Student: The target is the myosin essential light chain from the striated adductor muscle of Argopecten irradians: PKLSQDEIDDLKDVFELFDFWDGRDGAVDAFKLGDVCRCLGINPRNEDVFAVGGTHKMGEKSLPFEEFLPAYEGLMDCEQGTFADYMEAFKTFDREGQGFISGAELRHVLTALGERLSDEDVDEIIKLTDLQEDLEGNVKYEDFVKKVMAGPYPDK

The starting design is an 83-residue minibinder: RRRSEYLKEDPEDFEKFLKQLYKILAKAYPKGIAEKLFEDLIDSFEKSGDFEKLFDEAVKVIAQLVGFSGPVSPNLRNIYYYQ

The two are predicted to dock like this:
């Protein structure tokens, strides 16, 4: 899909920020492609980033904006998780359907499965979402998913 | 030369980097929050002197991701399929 001029301008602004880091040669290291996307609100899986030209480490390849733009457009078409997807995922751990998961199981899920997070990442997420465990150590995961999808700072 | 060393050696380019950073923050956040976040990033940098840390922290703040929206969302989706 073709980006609007405003979307192209926003991408260019972020690209230029990364280009400052990468020596202002008009190109950004392909290793950073995923982070550029995330700065623009696109949450790609790492495997999708690699499929459009992202690399596994710094120094392998740099992309000028003309090549970066179509790579970014390709990631905008990638499947994004939805609220319903995340709720279904948590339901597999909630056998009685109570709407809760233990804090310990939540940490295990986030650190051991999928694109694994560090314990430090999870600590930060708990802080930023103001995650509340009840007296038994359980978390209402619908609230957690909502806060994660809304981000750490409310709109407006 | 392509990383933090470049920015350290050229104060004019570092100032341009900071202006670009603020421009992006001001689009991503309400003005008062953007100013606070920018000040916090600068204060952290003044204490550490670490340009790479400044960039890494700035990226997390812009993305609203202190490890949060990006990695968690893909991770949560994978949990569903991994079961």
């Amino acid at each position: 899909p073709k980006l609007s001029q405003d979307e192209i301008d926003d991408l260019k602004d972020v690209f230029e920020l990364f280009d400052f880091w990468d020596g202002r040669d008009g190109a950004v290291d392909a290793f950073k492609l995923g982070d550029v996307c995330r700065c623009l609100g696109i949450n790609p899986r790492n495997e999708d980033v690699f499929a459009v030209g992202g690399t596994h480490k710094m120094g392998e390849k740099s992309l000028p904006f003309e090549e970066f733009l179509p790579a970014y457009e390709g990631l905008m078409d990638c499947e994004q998780g939805t609220f319903a997807d995340y709720m279904e995922a948590f339901k597999t751990f909630d056998r009685e359907g109570q709407g809760f998961i233990s804090g310990a199981e939540l940490r295990h899920v986030l650190t051991a499965l999928g694109e694994r997070l560090s314990d430090e990442d999870v600590d930060e997420i708990i802080k930023l979402t103001d995650l509340q465990e009840d007296l038994e150590g359980n978390v209402k995961y619908e609230d957690f998913v909502k806060k994660v999808m809304a981000g750490p700072y409310p709109d407006k | 030369r392509r990383r933090s060393e470049y920015l350290k050696e050229d104060p004019e380019d570092f100032e341009k980097f900071l202006k670009q950073l603020y421009k992006i923050l001001a689009k991503a956040y309400p003005k008062g929050i953007a100013e606070k976040l920018f000040e916090d990033l600068i204060d952290s940098f003044e204490k550490s002197g670490d340009f790479e840390k400044l960039f890494d922290e700035a990226v997390k703040v812009i993305a609203q991701l202190v490890g949060f929206s990006g990695p968690v969302s893909p991770n949560l989706r994978n949990i569903y399929y991994y079961q």

Where do they meet?

Tutor: The binder's first, second and fourth helices cover a hydrophobic patch around target L17, F18, F20 and W21, bordered by acidic residues. The fourth also reaches target R38 and C39, while the fifth lies against target N43, Y86, F90 and V148. All structures and binding effects here are computed, not measured.

Student: What happens with the binder swaps I24→D, K27→H and Q64→I?

Tutor: Predicted affinity is far lower, so the starting design remains the incumbent. There, binder I24 rests against target D13, V14 and L17, K27 forms salt bridges with target D10 and D13, and Q64 touches target P152. The variant cannot be placed reliably, so its contacts are unknown. Putting an acid against a hydrophobic, acid-rimmed surface while removing a positive charge is a plausible cause.

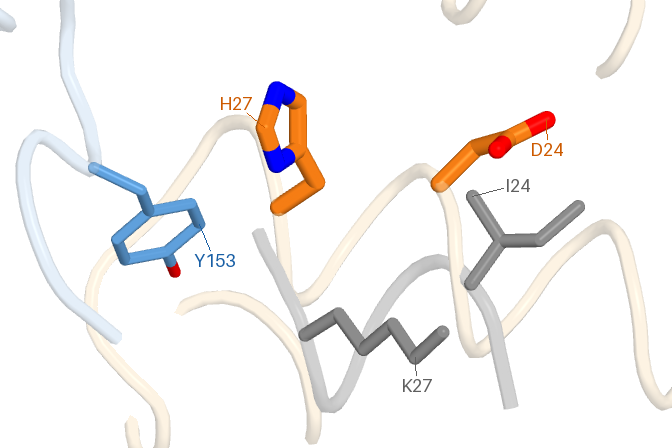
I24→D and K27→H are shown with target Y153, the old binder overlaid on the new pose, with old side chains gray, new ones orange and target residues blue. Throughout, dashed lines are the polar contacts of just the one model drawn; the discussion ignores those that don't recur across predictions.

Student: What about A63→M?

Tutor: It is predicted to be harmful and is dropped. Both side chains meet target R38 and C39 from the fourth helix, but binder R3 and L7 lose contact with target W21. The extra bulk may shift how the binder sits.

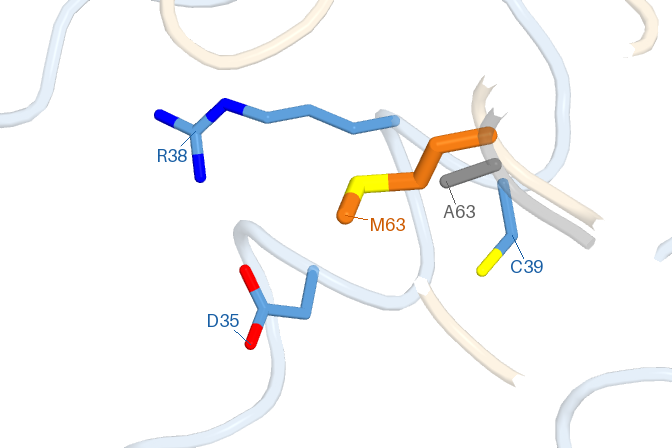
A63→M is shown beside target D35, R38 and C39.

Student: And A63→M together with D13→L, V66→H and P74→S?

Tutor: Predicted affinity is higher, and this variant becomes the incumbent. In the second helix, binder L13 gives up aspartate's salt bridge to target R24 but lies against target F20, G23 and R24. H66, where valine had no steady contact, hydrogen-bonds to the backbone of target C39 and touches L40 and G41. S74 trades proline's contact with target N43 for a hydrogen bond to target E115, and M63 also reaches target D35. Since methionine alone is unfavorable, the gain probably depends on its companions, though none is isolated.

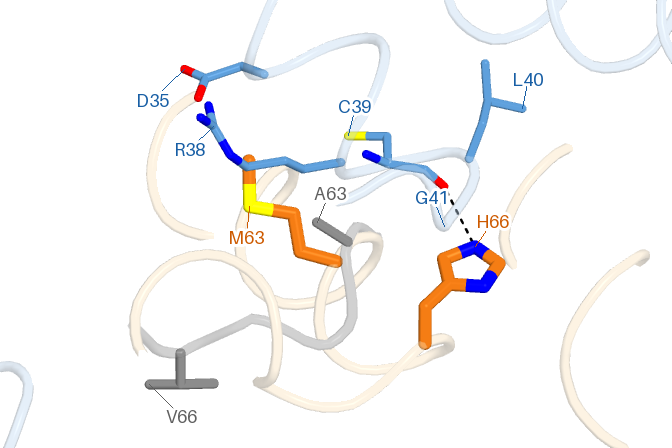
V66→H and A63→M appear with target D35, R38, C39, L40 and G41, the old binder overlaid on the new pose.

Student: How do S4→Y, F51→S, R77→K and N78→L fare?

Tutor: The set is predicted to be harmful, so the incumbent stays. Binder Y4 gains a hydrogen bond to target W21, K77 a salt bridge to target E79, and L78 firmer contact with target G114. However, S51 offers target W21 much less surface than phenylalanine, and binder R3 loses target W21 and M58. Poorer cover of the tryptophan may outweigh the gains.

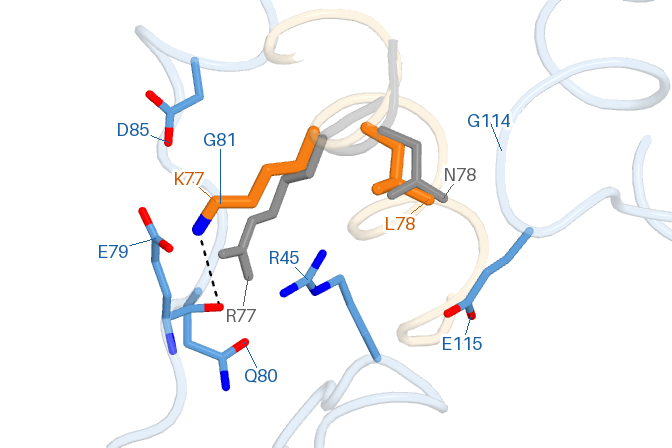
R77→K and N78→L are shown with target R45, E79, G114 and E115.

Student: What does S69→G do?

Tutor: Predicted affinity is essentially unchanged, and serine stays. Glycine gives up a hydrogen bond from the fifth helix to target N43 and only grazes N43 and V148, suggesting that the bond contributes little.

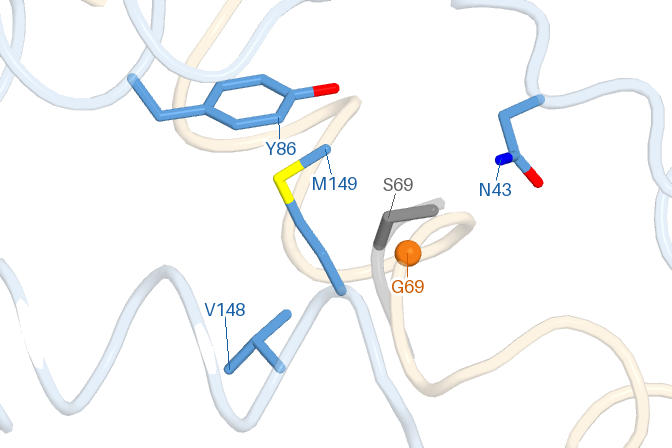
S69→G is shown among target N43, Y86, V148 and M149.

Student: Suppose the swaps are F55→M, K60→R, G67→N and V72→W.

Tutor: Predicted affinity is lower, and none is kept. Binder M55 still meets target F18 and W21, but without an aromatic ring. W72 keeps target V148 while exchanging L110 for L117 and I125. R60 adds a salt bridge to target D121, and N67 settles against target M149. Lost aromatic packing, crowding by tryptophan or loss of a flexible loop glycine could each be responsible.

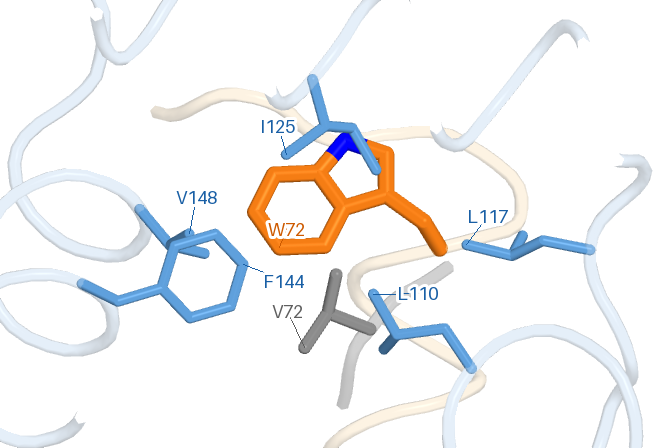
V72→W is shown with target L110, L117, I125, F144 and V148.

Student: And H66→Y?

Tutor: That is predicted to be harmless but no advance, so histidine stays. Tyrosine covers the same target C39, L40 and G41 without the backbone hydrogen bond, which suggests that the bond is dispensable.

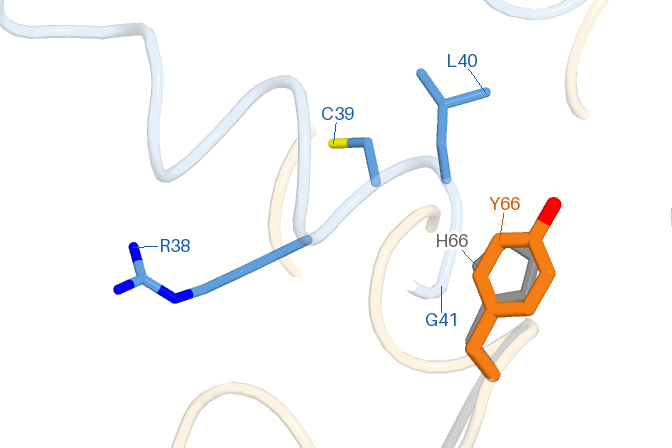
H66→Y appears beside target R38, C39, L40 and G41.

Student: What comes of E52→D?

Tutor: Predicted affinity is slightly higher, making this the incumbent. Glutamate in the fourth helix leans on target W21, whereas the shorter aspartate hardly reaches it. The contacts do not explain the small gain.

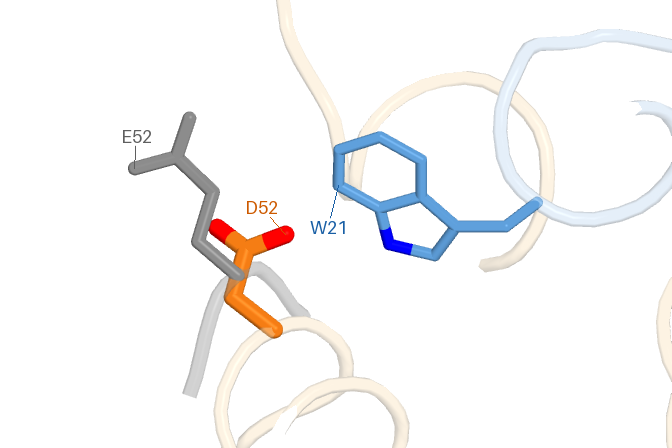
E52→D is shown with target W21.

Student: How about M63→F?

Tutor: It is predicted to be very harmful, and methionine stays. The ring keeps target R38 and C39 but loses D35, and binder Y29 and L37 both lose target Y153. This spot may have limited room, accommodating a rigid ring less easily than a flexible chain.

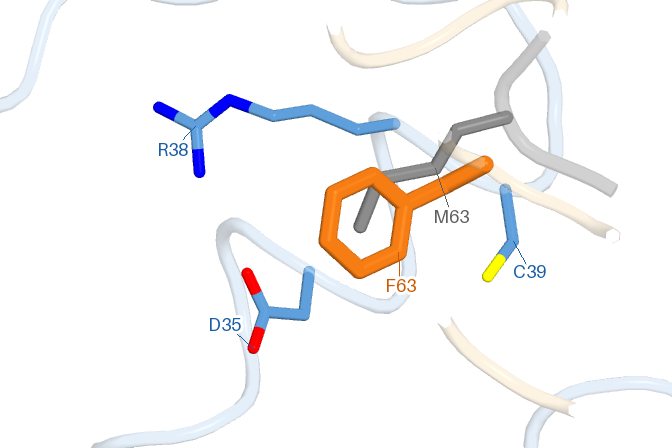
M63→F is shown against target D35, R38 and C39.

Student: What of Y6→R, L65→A, H66→N and R77→Q?

Tutor: Predicted affinity is about level, so the incumbent holds. Binder R6 replaces packing against target D22 and G23 with a salt bridge to D25. A65 loses target K156, and N66 retains only target G41. Q77 removes a positive charge near target R45 while still bonding to the backbone of target E79. Better charge matching may offset the lost packing.

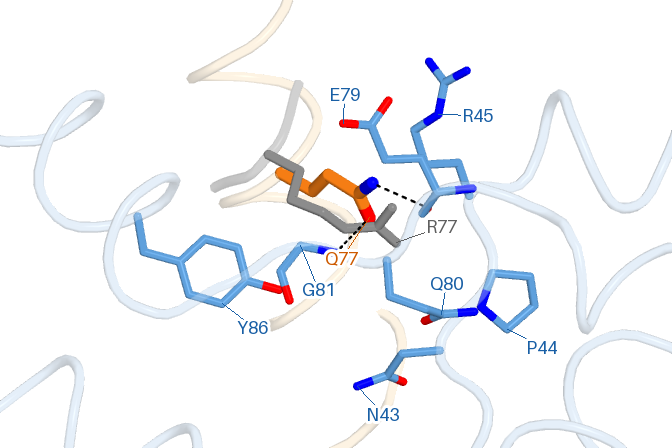
R77→Q appears with target R45, E79, Q80, G81 and Y86.

Student: What does S69→G do on this incumbent?

Tutor: Again it is predicted to be harmless, and it is not adopted. Here serine has no steady target contact and glycine just brushes target N43, so little seems to be at stake.

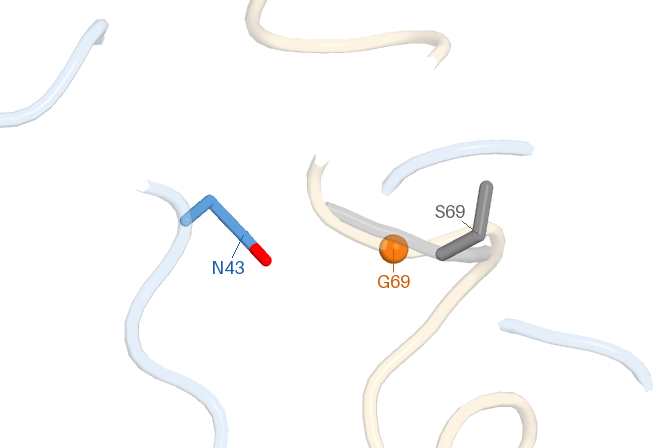
S69→G is shown near target N43.

Student: And L7→F, F51→Y and D52→E?

Tutor: Together they are predicted to be slightly helpful, and all are carried forward. In the first helix, binder F7 spans target F20 and W21, where leucine met only W21. Y51, like phenylalanine, only skims that tryptophan, while the restored E52 rests on it again. Broader aromatic contact is a reasonable explanation, but no swap can be credited alone.

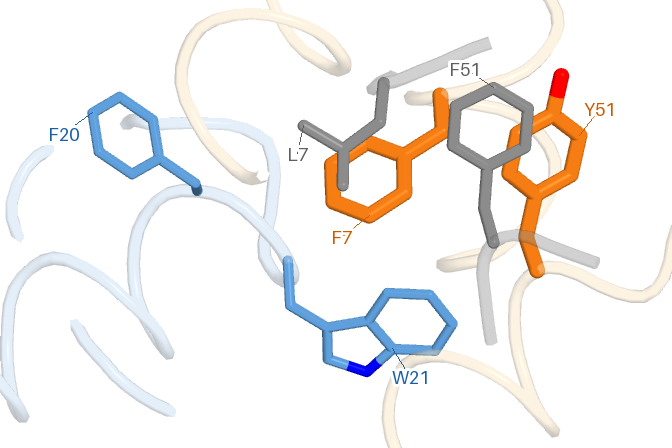
L7→F and F51→Y are shown with target F20 and W21.

Student: What follows from R3→Y, Q20→K and R77→F?

Tutor: Predicted affinity hardly moves, and the incumbent remains. Binder Y3 loses the salt bridges to target D22 and D29, though it hydrogen-bonds to D29. K20 gains salt bridges to target D13 and E16. F77 avoids the like charge of target R45 but forfeits bonds to the target backbone at N43 and E79. These trades may cancel.

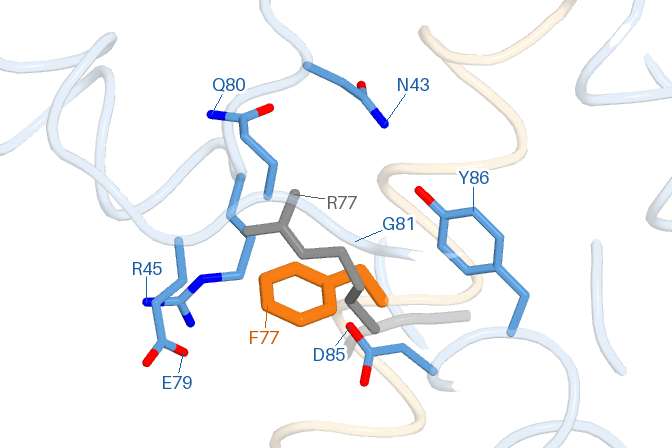
R77→F is shown among target N43, R45, E79, Q80, G81 and D85.

Student: What about R3→L, A28→Q and G70→H?

Tutor: The combination is predicted to be harmless, with no gain, and is set aside. Binder L3 keeps only target W21, losing arginine's salt bridges. Position 28 trades a faint contact with target K156 for one with C39. H70 keeps its backbone bond to target N43 and adds hydrogen bonds to target R38 and E115, perhaps compensating.

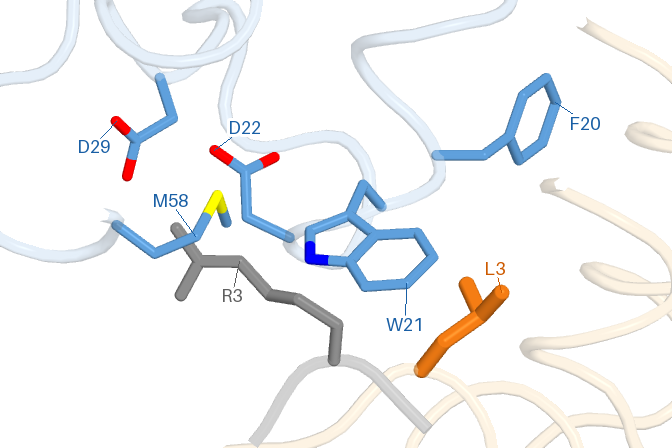
R3→L appears with target F20, W21, D22, D29 and M58.

Student: Which design comes out best overall?

Tutor: The one carrying L7→F, D13→L, F51→Y, A63→M, V66→H and P74→S. Its predicted affinity is far higher than the starting design's, and its interface is confidently modelled. Its sequence is: RRRSEYFKEDPELFEKFLKQLYKILAKAYPKGIAEKLFEDLIDSFEKSGDYEKLFDEAVKVIMQLHGFSGPVSSNLRNIYYYQ

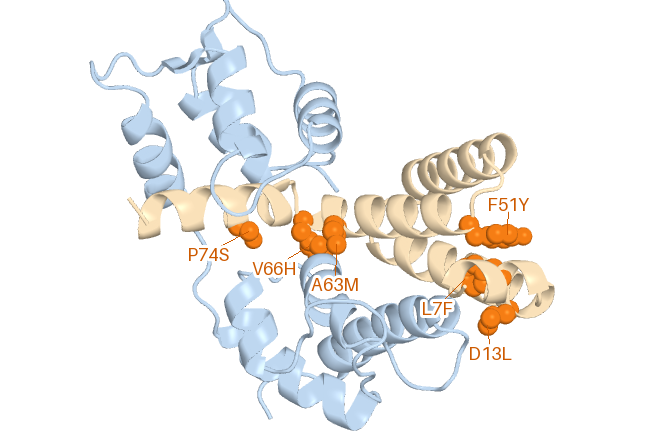
The whole final complex shows the target in pale blue and the binder in pale orange, with side chains that differ from the start as orange spheres.

Student: So what does this target want from a binder?

Tutor: The predictions favor hydrophobic and aromatic cover for target L17, F18, F20 and W21, supplied by binder F7, L13, F17, I24 and F55, with binder K23 and K27 pairing with neighboring acids. Around target C39, the best design uses flexible M63, favorable only in combination, and a ring at 66, either histidine or tyrosine. In the fifth helix, binder F68, V72, L76 and I79 offer nonpolar surfaces to target V148, F90 and F93, while polar S73, S74 and N75 supply hydrogen bonds. Binder positions 3, 69 and 77 appear more forgiving.

The clearest thing to avoid is phenylalanine at binder position 63. With less certainty, because the swaps come in groups, the predictions also disfavor an acid at 24, losing the charge at 27, removing the rings at 51 or 55, and tryptophan at 72. Extra hydrogen bonds or salt bridges do not reliably raise predicted affinity when existing packing is disturbed.